Our target was an HTH hxlR-type domain-containing protein from the Bacteroidota/Chlorobiota group.

Target sequence: MKKKVFIDQKPLHCPSQLRAIHDTMDILSGKWKITIIGCLSFGDKRFMDLMREVKGIGSKMLSKELHELEINGLISRTVQPTKPVTVEYALTAYGKTLRPILWEMADWGQHHRVKVKATFNGEVDNG

Starting antibody Fv, numbered sequentially along each chain: VH: QVQLQQSGPRLVRPSQTLSLTCAISGDSSSSSTDYWSWIRQSPSRGLEWLGRTRLRRFGVNYYAVSVKSRITVNPDTSRNQFTLQLNSVTPEDTALYYCARAVGIDGGLPVFDYWGQGTLVTVSS VL: QSALTQPASVSGSPGQSITISCTGTSSDFGGFFVASWYQQHPDKAPKVLLYDNNERASGVSSRFSGSKSGNTASLTISGLQAEDQADYHCSSVTPSRLHVFGGGTKLTVL

Folding the sequences together gives this model.
């Protein structure tokens, strides 16, 4: 097994960048976490708001995904003194640092969609 | 501290192309969310965002629906500037034109934190 | 027509509080409305006051506060001062990632 990567070396090795990307994907992978973070980028949401906005998620799955995001320090959970009592979720300051990453992903995805649409319609991608 | 300096003609005839340049100085650091936009202001329509481009980083140009068929925003990374071209202008394009930087403060949705000095462009015969 | 609706004008006396509303449509935003607010004095470019509905930009007085309910955002200015007399613009980004501004609100003090 290769353990020869020197962590204190500046930047030349692909394996350390790949490991960092995998660390990010360990948090963002799966069907739901990116969408939940995306919804919370638009403000605090109650559980039922997220049920409506995250299409196709079930309540037990949403509860599980929210718990995992909370444990990772990406969201906070606040019990509100309403009638009936409601719970609101928000991105933490740390969780908000993911928003620029999602923005870059959306830019790339939009560009890719335009490229694929042009190819399917027989148009040249002038890119 | 960032400074945006605008240049370009102040009078344009109908059917011609409005062209403005925004030169950027003092920006020694950049955020991954920095975008460079053109915004105009008139008494009848208020502030109106026109479009944006990315400088030095990958990004897709976005344009307001109202001008999408007539507008181009071009980055010029080597000169640290970007331009507005608005084709086929009419008197309704008479406005005070600004360039501006958009940035996500604390990772938020982008806001315009630095603005150029403004260029009043009149479209008339 | 502006994609965001603001009142054309509001007024208040020094020391009072005033609130300026900004409403986006459900068709433009759905549940994804987030407001920013700008102050503009005559012959000057706008200056950002608030972002993310209620976060103050650097150097902005705590007299400026914001809130949002559904697709309506509110800017509240407490302890109104003469220097607050200006135009106030709300802004947002649509789900299609396009910036939009309201029509602006002229605040008159006194």
């Amino acid at each position: 097994m290769k353990k020869k990567v020197f962590i204190d070396q500046k930047p030349l090795h692909c394996p350390s960048q790949l490991r960092a990307i995998h660390d990010t994907m360990d948090i963002l992978s799966g069907k739901w976490k990116i969408t939940i973070i995306g919804c919370l980028s638009f403000g605090d949401k109650r559980f039922m708001d997220l049920m409506r906005e995250v299409k196709g998620i079930g309540s037990k799955m949403l509860s599980k995904e929210l718990h995992e995001l909370e444990i990772n320090g990406l969201i906070s959970r606040t019990v509100q003194p309403t009638k009936p009592v409601t719970v609101e979720y928000a991105l933490t300051a740390y969780g908000k640092t993911l928003r620029p990453i999602l923005w870059e992903m959306a830019d790339w995805g939009q560009h890719h969609r335009v490229k694929v649409k042009a190819t399917f319609n027989g148009e040249v991608d002038n890119g | 501290q960032v400074q945006l300096q605008q240049s370009g003609p102040r009078l344009v005839r109908p059917s011609q192309t409005l062209s403005l340049t925004c030169a950027i100085s003092g920006d020694s650091s950049s955020s991954s969310t920095d975008y460079w936009s053109w915004i105009r202001q008139s008494p009848s329509r208020g502030l109106e965002w026109l479009g944006r481009t990315r400088l030095r980083r990958f990004g897709v140009n976005y344009y307001a629906v109202s001008v999408k068929s007539r507008i181009t925003v071009n980055p010029d990374t080597s000169r640290n500037q970007f331009t507005l071209q608005l084709n086929s202008v009419t008197p309704e394009d008479t406005a005070l034109y600004y360039c501006a930087r958009a940035v996500g403060i604390d990772g938020g949705l982008p806001v315009f934190d630095y603005w150029g000095q403004g260029t009043l462009v009149t479209v008339s015969s | 027509q502006s994609a965001l609706t603001q009142p054309a004008s509001v007024s208040g006396s020094p020391g009072q509080s005033i609130t300026i509303s900004c409403t986006g449509t459900s068709s433009d935003f759905g549940g994804f409305f987030v407001a920013s607010w700008y102050q503009q004095h005559p012959d000057k470019a706008p200056k950002v006051l608030l972002y993310d509905n209620n976060e103050r930009a650097s150097g902005v007085s705590s007299r400026f506060s914001g809130s949002k309910s559904g697709n309506t955002a509110s800017l509240t200015i407490s302890g109104l001062q003469a220097e607050d007399q200006a135009d106030y613009h709300c802004s947002s980004v649509t789900p299609s990632r396009l910036h939009v501004f309201g029509g602006g609100t002229k605040l008159t003090v006194l």

Every structure and effect on binding here came from prediction, not laboratory measurement.

## Trial 1: heavy S32R/G107S

Heavy S32R/G107S weakened predicted binding relative to the start, which remained our reference, or running best. Heavy Ser32 had grazed target Glu104, and heavy Gly107 had made a backbone hydrogen bond to target Arg99. The variant could not be placed reliably, and we could blame neither mutation alone.

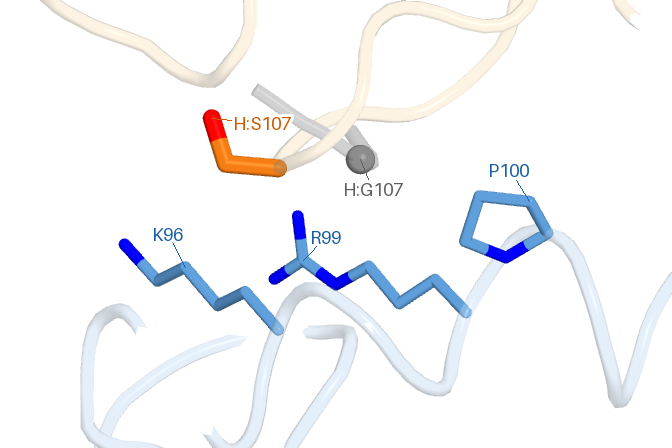
Heavy G107S beside target Lys96, Arg99 and Pro100, with the old residue gray, the new orange and the target blue. These views use one predicted model apiece and draw its polar contacts as dashes; the text counts only contacts that most of the models share.

## Trial 2: heavy P110L

In the model, heavy P110L appeared to compromise binding severely. This CDR-H3 proline had rested against target Trp103, and with leucine no dependable complex emerged. Proline's rigid ring may have held the loop in shape.

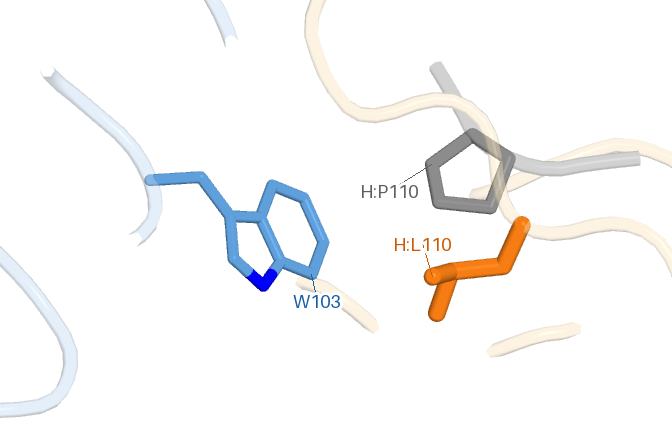
Heavy P110L beside target Trp103.

## Trial 3: light G31Y

After light G31Y, the antibody was predicted to bind as before. The CDR-L1 tyrosine kept the backbone hydrogen bond to target Lys45, hydrogen-bonded to target Arg52, and lay against that arginine and Glu53. Extra contacts brought no clear benefit, so glycine stayed.

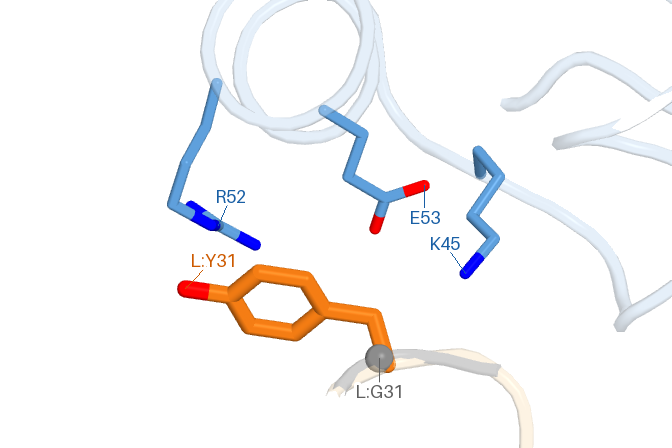
Light G31Y beside target Lys45, Arg52 and Glu53.

## Trial 4: heavy D106Q

Heavy D106Q was computed to be a probable wash and was not kept. The CDR-H3 aspartate had only skimmed target Lys96 and Arg99, and glutamine skimmed just Lys96, suggesting that the charge contributed little.

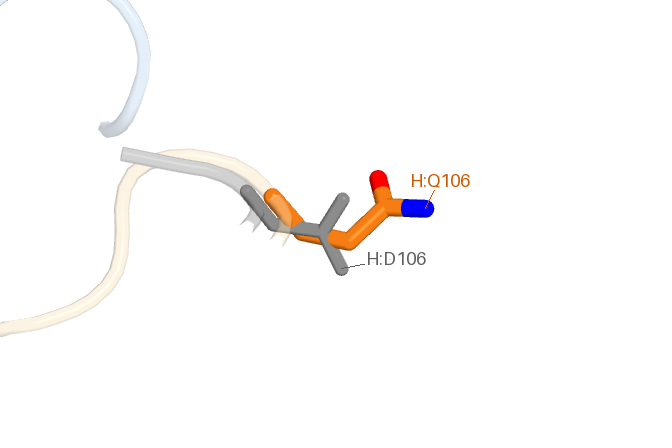
Heavy D106Q, with no target residue near enough to draw.

## Trial 5: heavy G104F

Introducing heavy G104F greatly raised predicted affinity, giving us a new reference. Glycine had made no lasting contact from this CDR-H3 position, whereas phenylalanine lay against Arg99, Pro100 and Trp103 on a target helix. Its ring probably buried nonpolar surface that glycine had left uncovered.

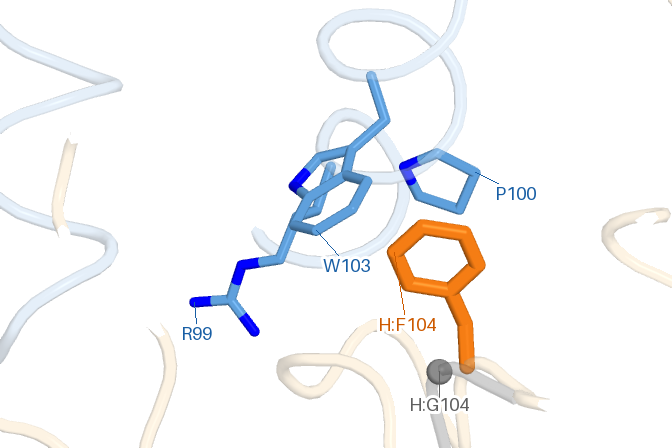
Heavy G104F beside target Arg99, Pro100 and Trp103.

## Trial 6: heavy F104I

Our calculations indicated that heavy F104I strongly disfavored complex formation. Isoleucine still met target Pro100 and Trp103 but missed Arg99, and heavy Leu109 lost target Phe42. Hydrophobicity alone seemed insufficient: a branched side chain probably fitted less well than a flat ring.

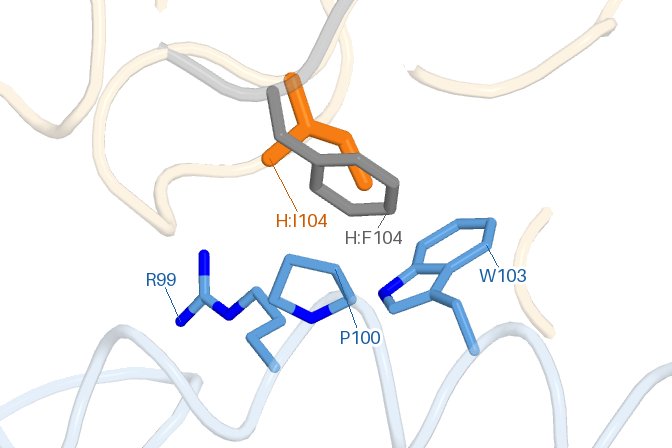
Heavy F104I beside target Arg99, Pro100 and Trp103.

## Trial 7: heavy G59Y/G107F

Heavy G59Y/G107F strengthened predicted binding, and both mutations entered the reference. Heavy Phe107 kept the backbone bond to target Arg99 while covering Lys96, Thr97 and Pro100. Heavy Tyr59, in CDR-H2, only brushed target His111, and heavy Tyr62 gained a hydrogen bond to target Asp107. The added packing was a plausible cause, but neither mutation was tested alone.

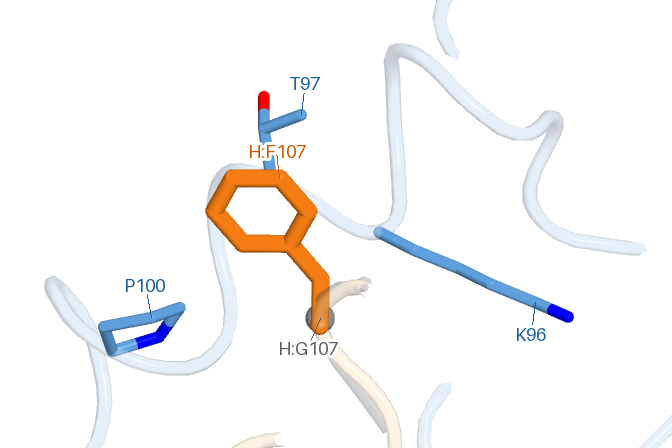
Heavy G107F beside target Lys96, Thr97 and Pro100.

## Trial 8: heavy F104K

Heavy F104K appeared to compromise modelled binding badly. Lysine touched target Pro100 and Trp103, as phenylalanine had, but heavy Leu109 lost target Arg99 and heavy Tyr62 lost its bond to target Asp107. A flexible, charged side chain was presumably a poor match for this nonpolar patch.

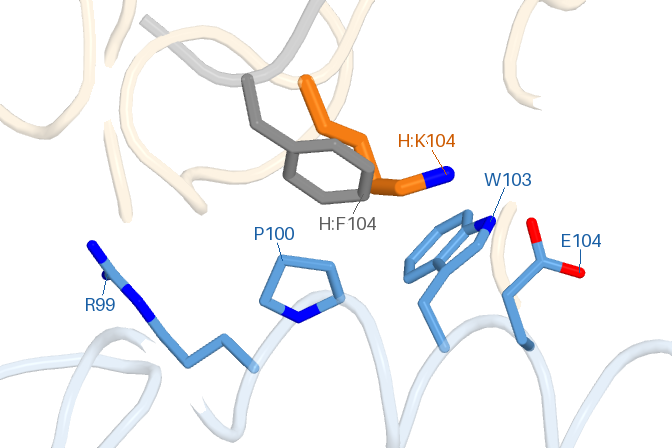
Heavy F104K beside target Arg99, Pro100, Trp103 and Glu104.

## Trial 9: light R97G

After light R97G, the antibody was expected to bind far more loosely. This CDR-L3 arginine had lain along target Trp103 and Ala106 and formed a salt bridge with Asp107. Glycine maintained none of these contacts, so the cost probably reflected losing both packing and charge pairing.

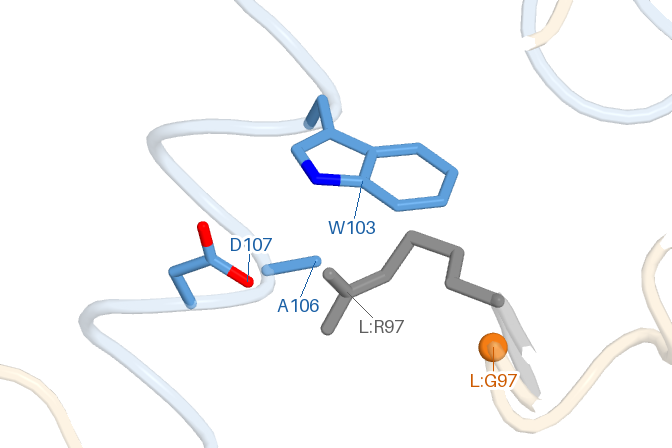
Light R97G beside target Trp103, Ala106 and Asp107.

## Trial 10: heavy P110T

For heavy P110T, the prediction was a large impairment. Proline had touched target Trp103, and threonine left no trustworthy structure to inspect. With polar and hydrophobic replacements both faring poorly, proline's particular geometry seemed important.

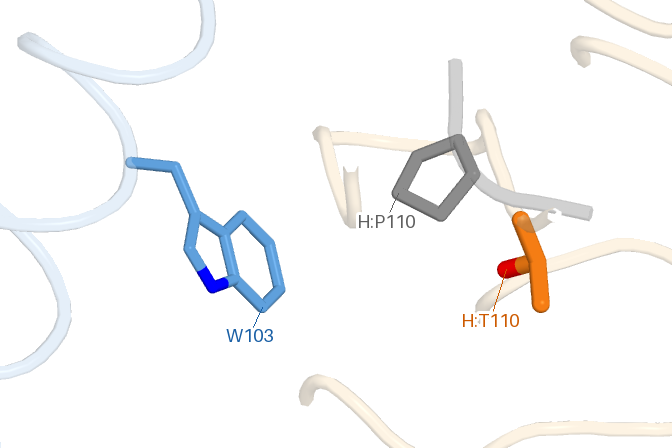
Heavy P110T beside target Trp103.

## Trial 11: light F32S

Introducing light F32S raised predicted affinity, and this variant became the reference. The CDR-L1 phenylalanine had contacted target Cys39, Phe42 and Glu53. Serine instead met a target loop, touching Gly43 and hydrogen-bonding to the Asp44 backbone. Light Val93, Pro95 and Arg97 now reached target Phe42, suggesting that the smaller residue let CDR-L3 settle closer.

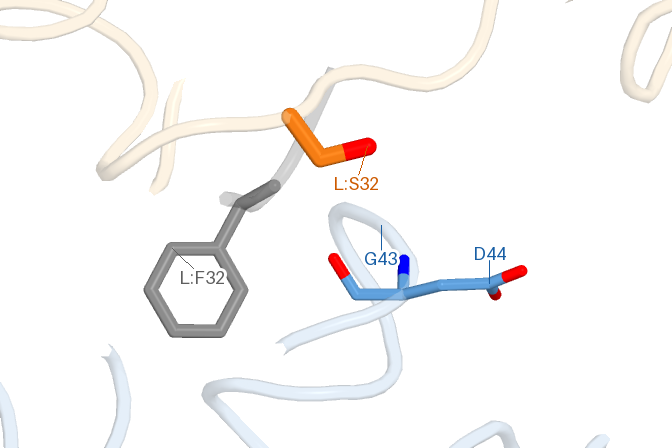
Light F32S beside target Gly43 and Asp44, with the old binder overlaid on the new pose.

## Trial 12: heavy F107K

Our calculations indicated that heavy F107K was roughly neutral, so phenylalanine stayed. Lysine preserved the backbone bond to target Arg99 and the packing against Lys96 and Thr97, while trading Pro100 for Ala93. Its long hydrocarbon stem apparently stood in for the ring here.

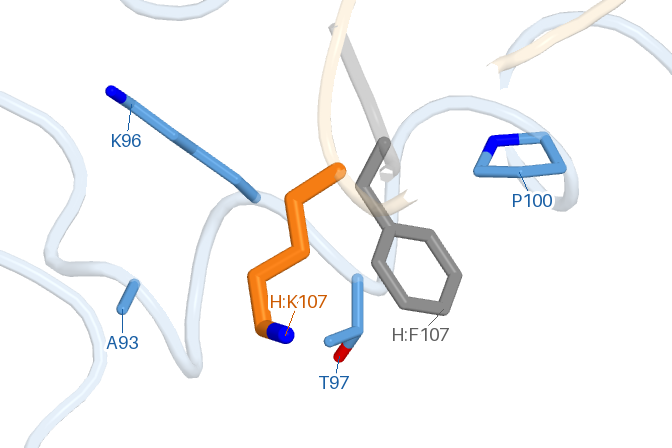
Heavy F107K beside target Ala93, Lys96, Thr97 and Pro100.

## Trial 13: heavy F58S

Heavy F58S appeared neutral in the model and was not retained. The CDR-H2 ring had covered target Asp107, Trp108 and His111, while serine kept only His111. Neighboring heavy Tyr59 and Val60 switched partners, perhaps compensating.

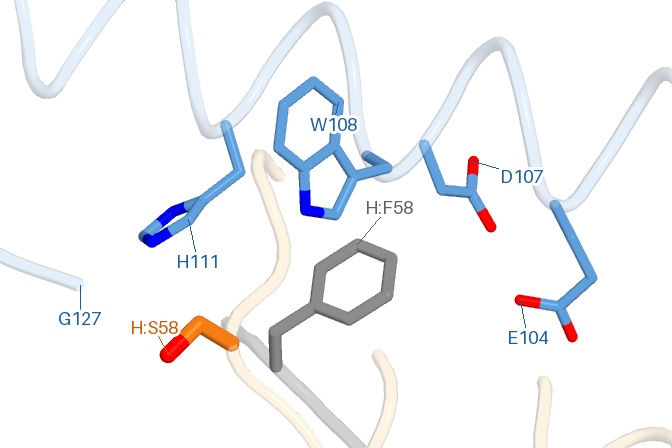
Heavy F58S beside target Glu104, Asp107, Trp108, His111 and Gly127.

## Trial 14: heavy Y35H/light F29D

After heavy Y35H/light F29D, predicted binding was much as before, and the reference stood. In CDR-H1, histidine preserved tyrosine's packing against target Trp103 and hydrogen bond to Asp107, probably covering its main roles. Light Phe29 had merely grazed target Lys45, and aspartate found no stable partner. Light Arg97 lost its salt bridge without evident net cost.

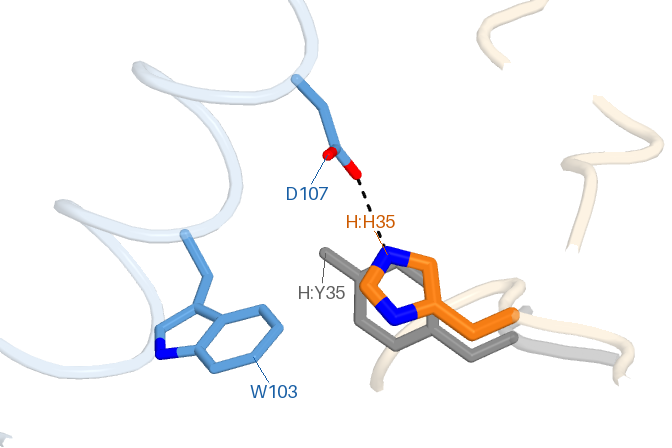
Heavy Y35H beside target Trp103 and Asp107.

## Trial 15: heavy R54K/F107Y

Heavy R54K/F107Y came out as a predicted wash, and neither mutation was kept. Heavy Lys54 retained arginine's salt bridges to target Glu104 and Asp107, while heavy Tyr107 reproduced phenylalanine's contacts. Conserving the charge and the ring apparently sufficed.

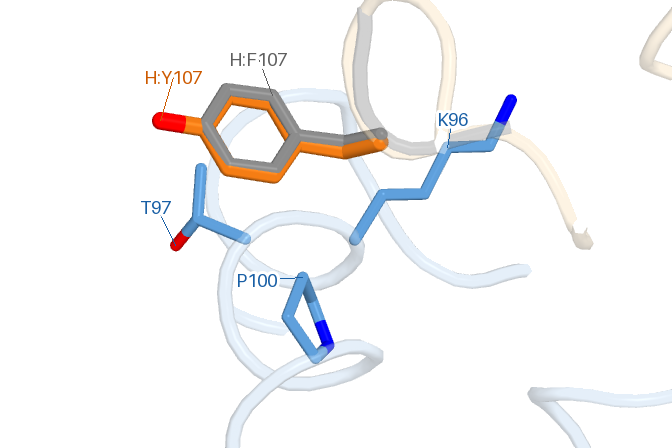
Heavy F107Y beside target Lys96, Thr97 and Pro100.

## Trial 16: heavy V60W/light S32E

Introducing heavy V60W/light S32E sharply lowered predicted affinity. Heavy Val60 had sat against target Asp107 and Gln110, whereas tryptophan reached target Val114, Asp125 and Gly127. Light Glu32 lost serine's hydrogen bond and brought negative charge near target Asp44 and Glu88. Repulsion, added bulk or both could have been responsible.

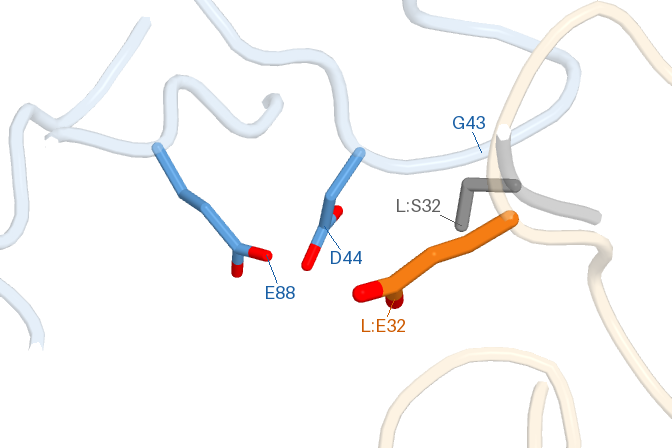
Light S32E beside target Gly43, Asp44 and Glu88.

## The overall best design

The trial 11 variant ranked best, far above the start in predicted binding. It carried heavy G59Y/G104F/G107F and light F32S.

Final sequence: VH: QVQLQQSGPRLVRPSQTLSLTCAISGDSSSSSTDYWSWIRQSPSRGLEWLGRTRLRRFYVNYYAVSVKSRITVNPDTSRNQFTLQLNSVTPEDTALYYCARAVFIDFGLPVFDYWGQGTLVTVSS VL: QSALTQPASVSGSPGQSITISCTGTSSDFGGSFVASWYQQHPDKAPKVLLYDNNERASGVSSRFSGSKSGNTASLTISGLQAEDQADYHCSSVTPSRLHVFGGGTKLTVL

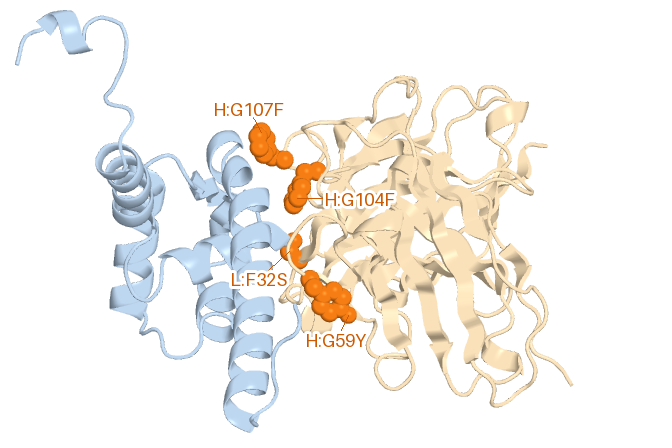
The final complex, with the target pale blue, the binder pale orange and side chains differing from the start as orange spheres.

## What this target wanted

The predictions favored covering the target helix around Arg99, Pro100 and Trp103, with phenylalanine at heavy 104, proline at heavy 110 and arginine at light 97. Heavy 107 was more permissive, accepting an aromatic ring or lysine. Beside the target's Gly43 and Asp44, light 32 did best as a small, polar serine.

The best-ranked variants also offered the target's acidic Glu104 and Asp107 a positive charge at heavy 54, with a hydrogen-bonding ring nearby at heavy 35, although neither feature was tested by removal.

The predictions argued against glycine, isoleucine or lysine at heavy 104, replacing heavy Pro110, and stripping away the light Arg97 side chain. More tentatively, they disfavored acid at light 32 combined with bulk at heavy 60, and the heavy S32R/G107S pair.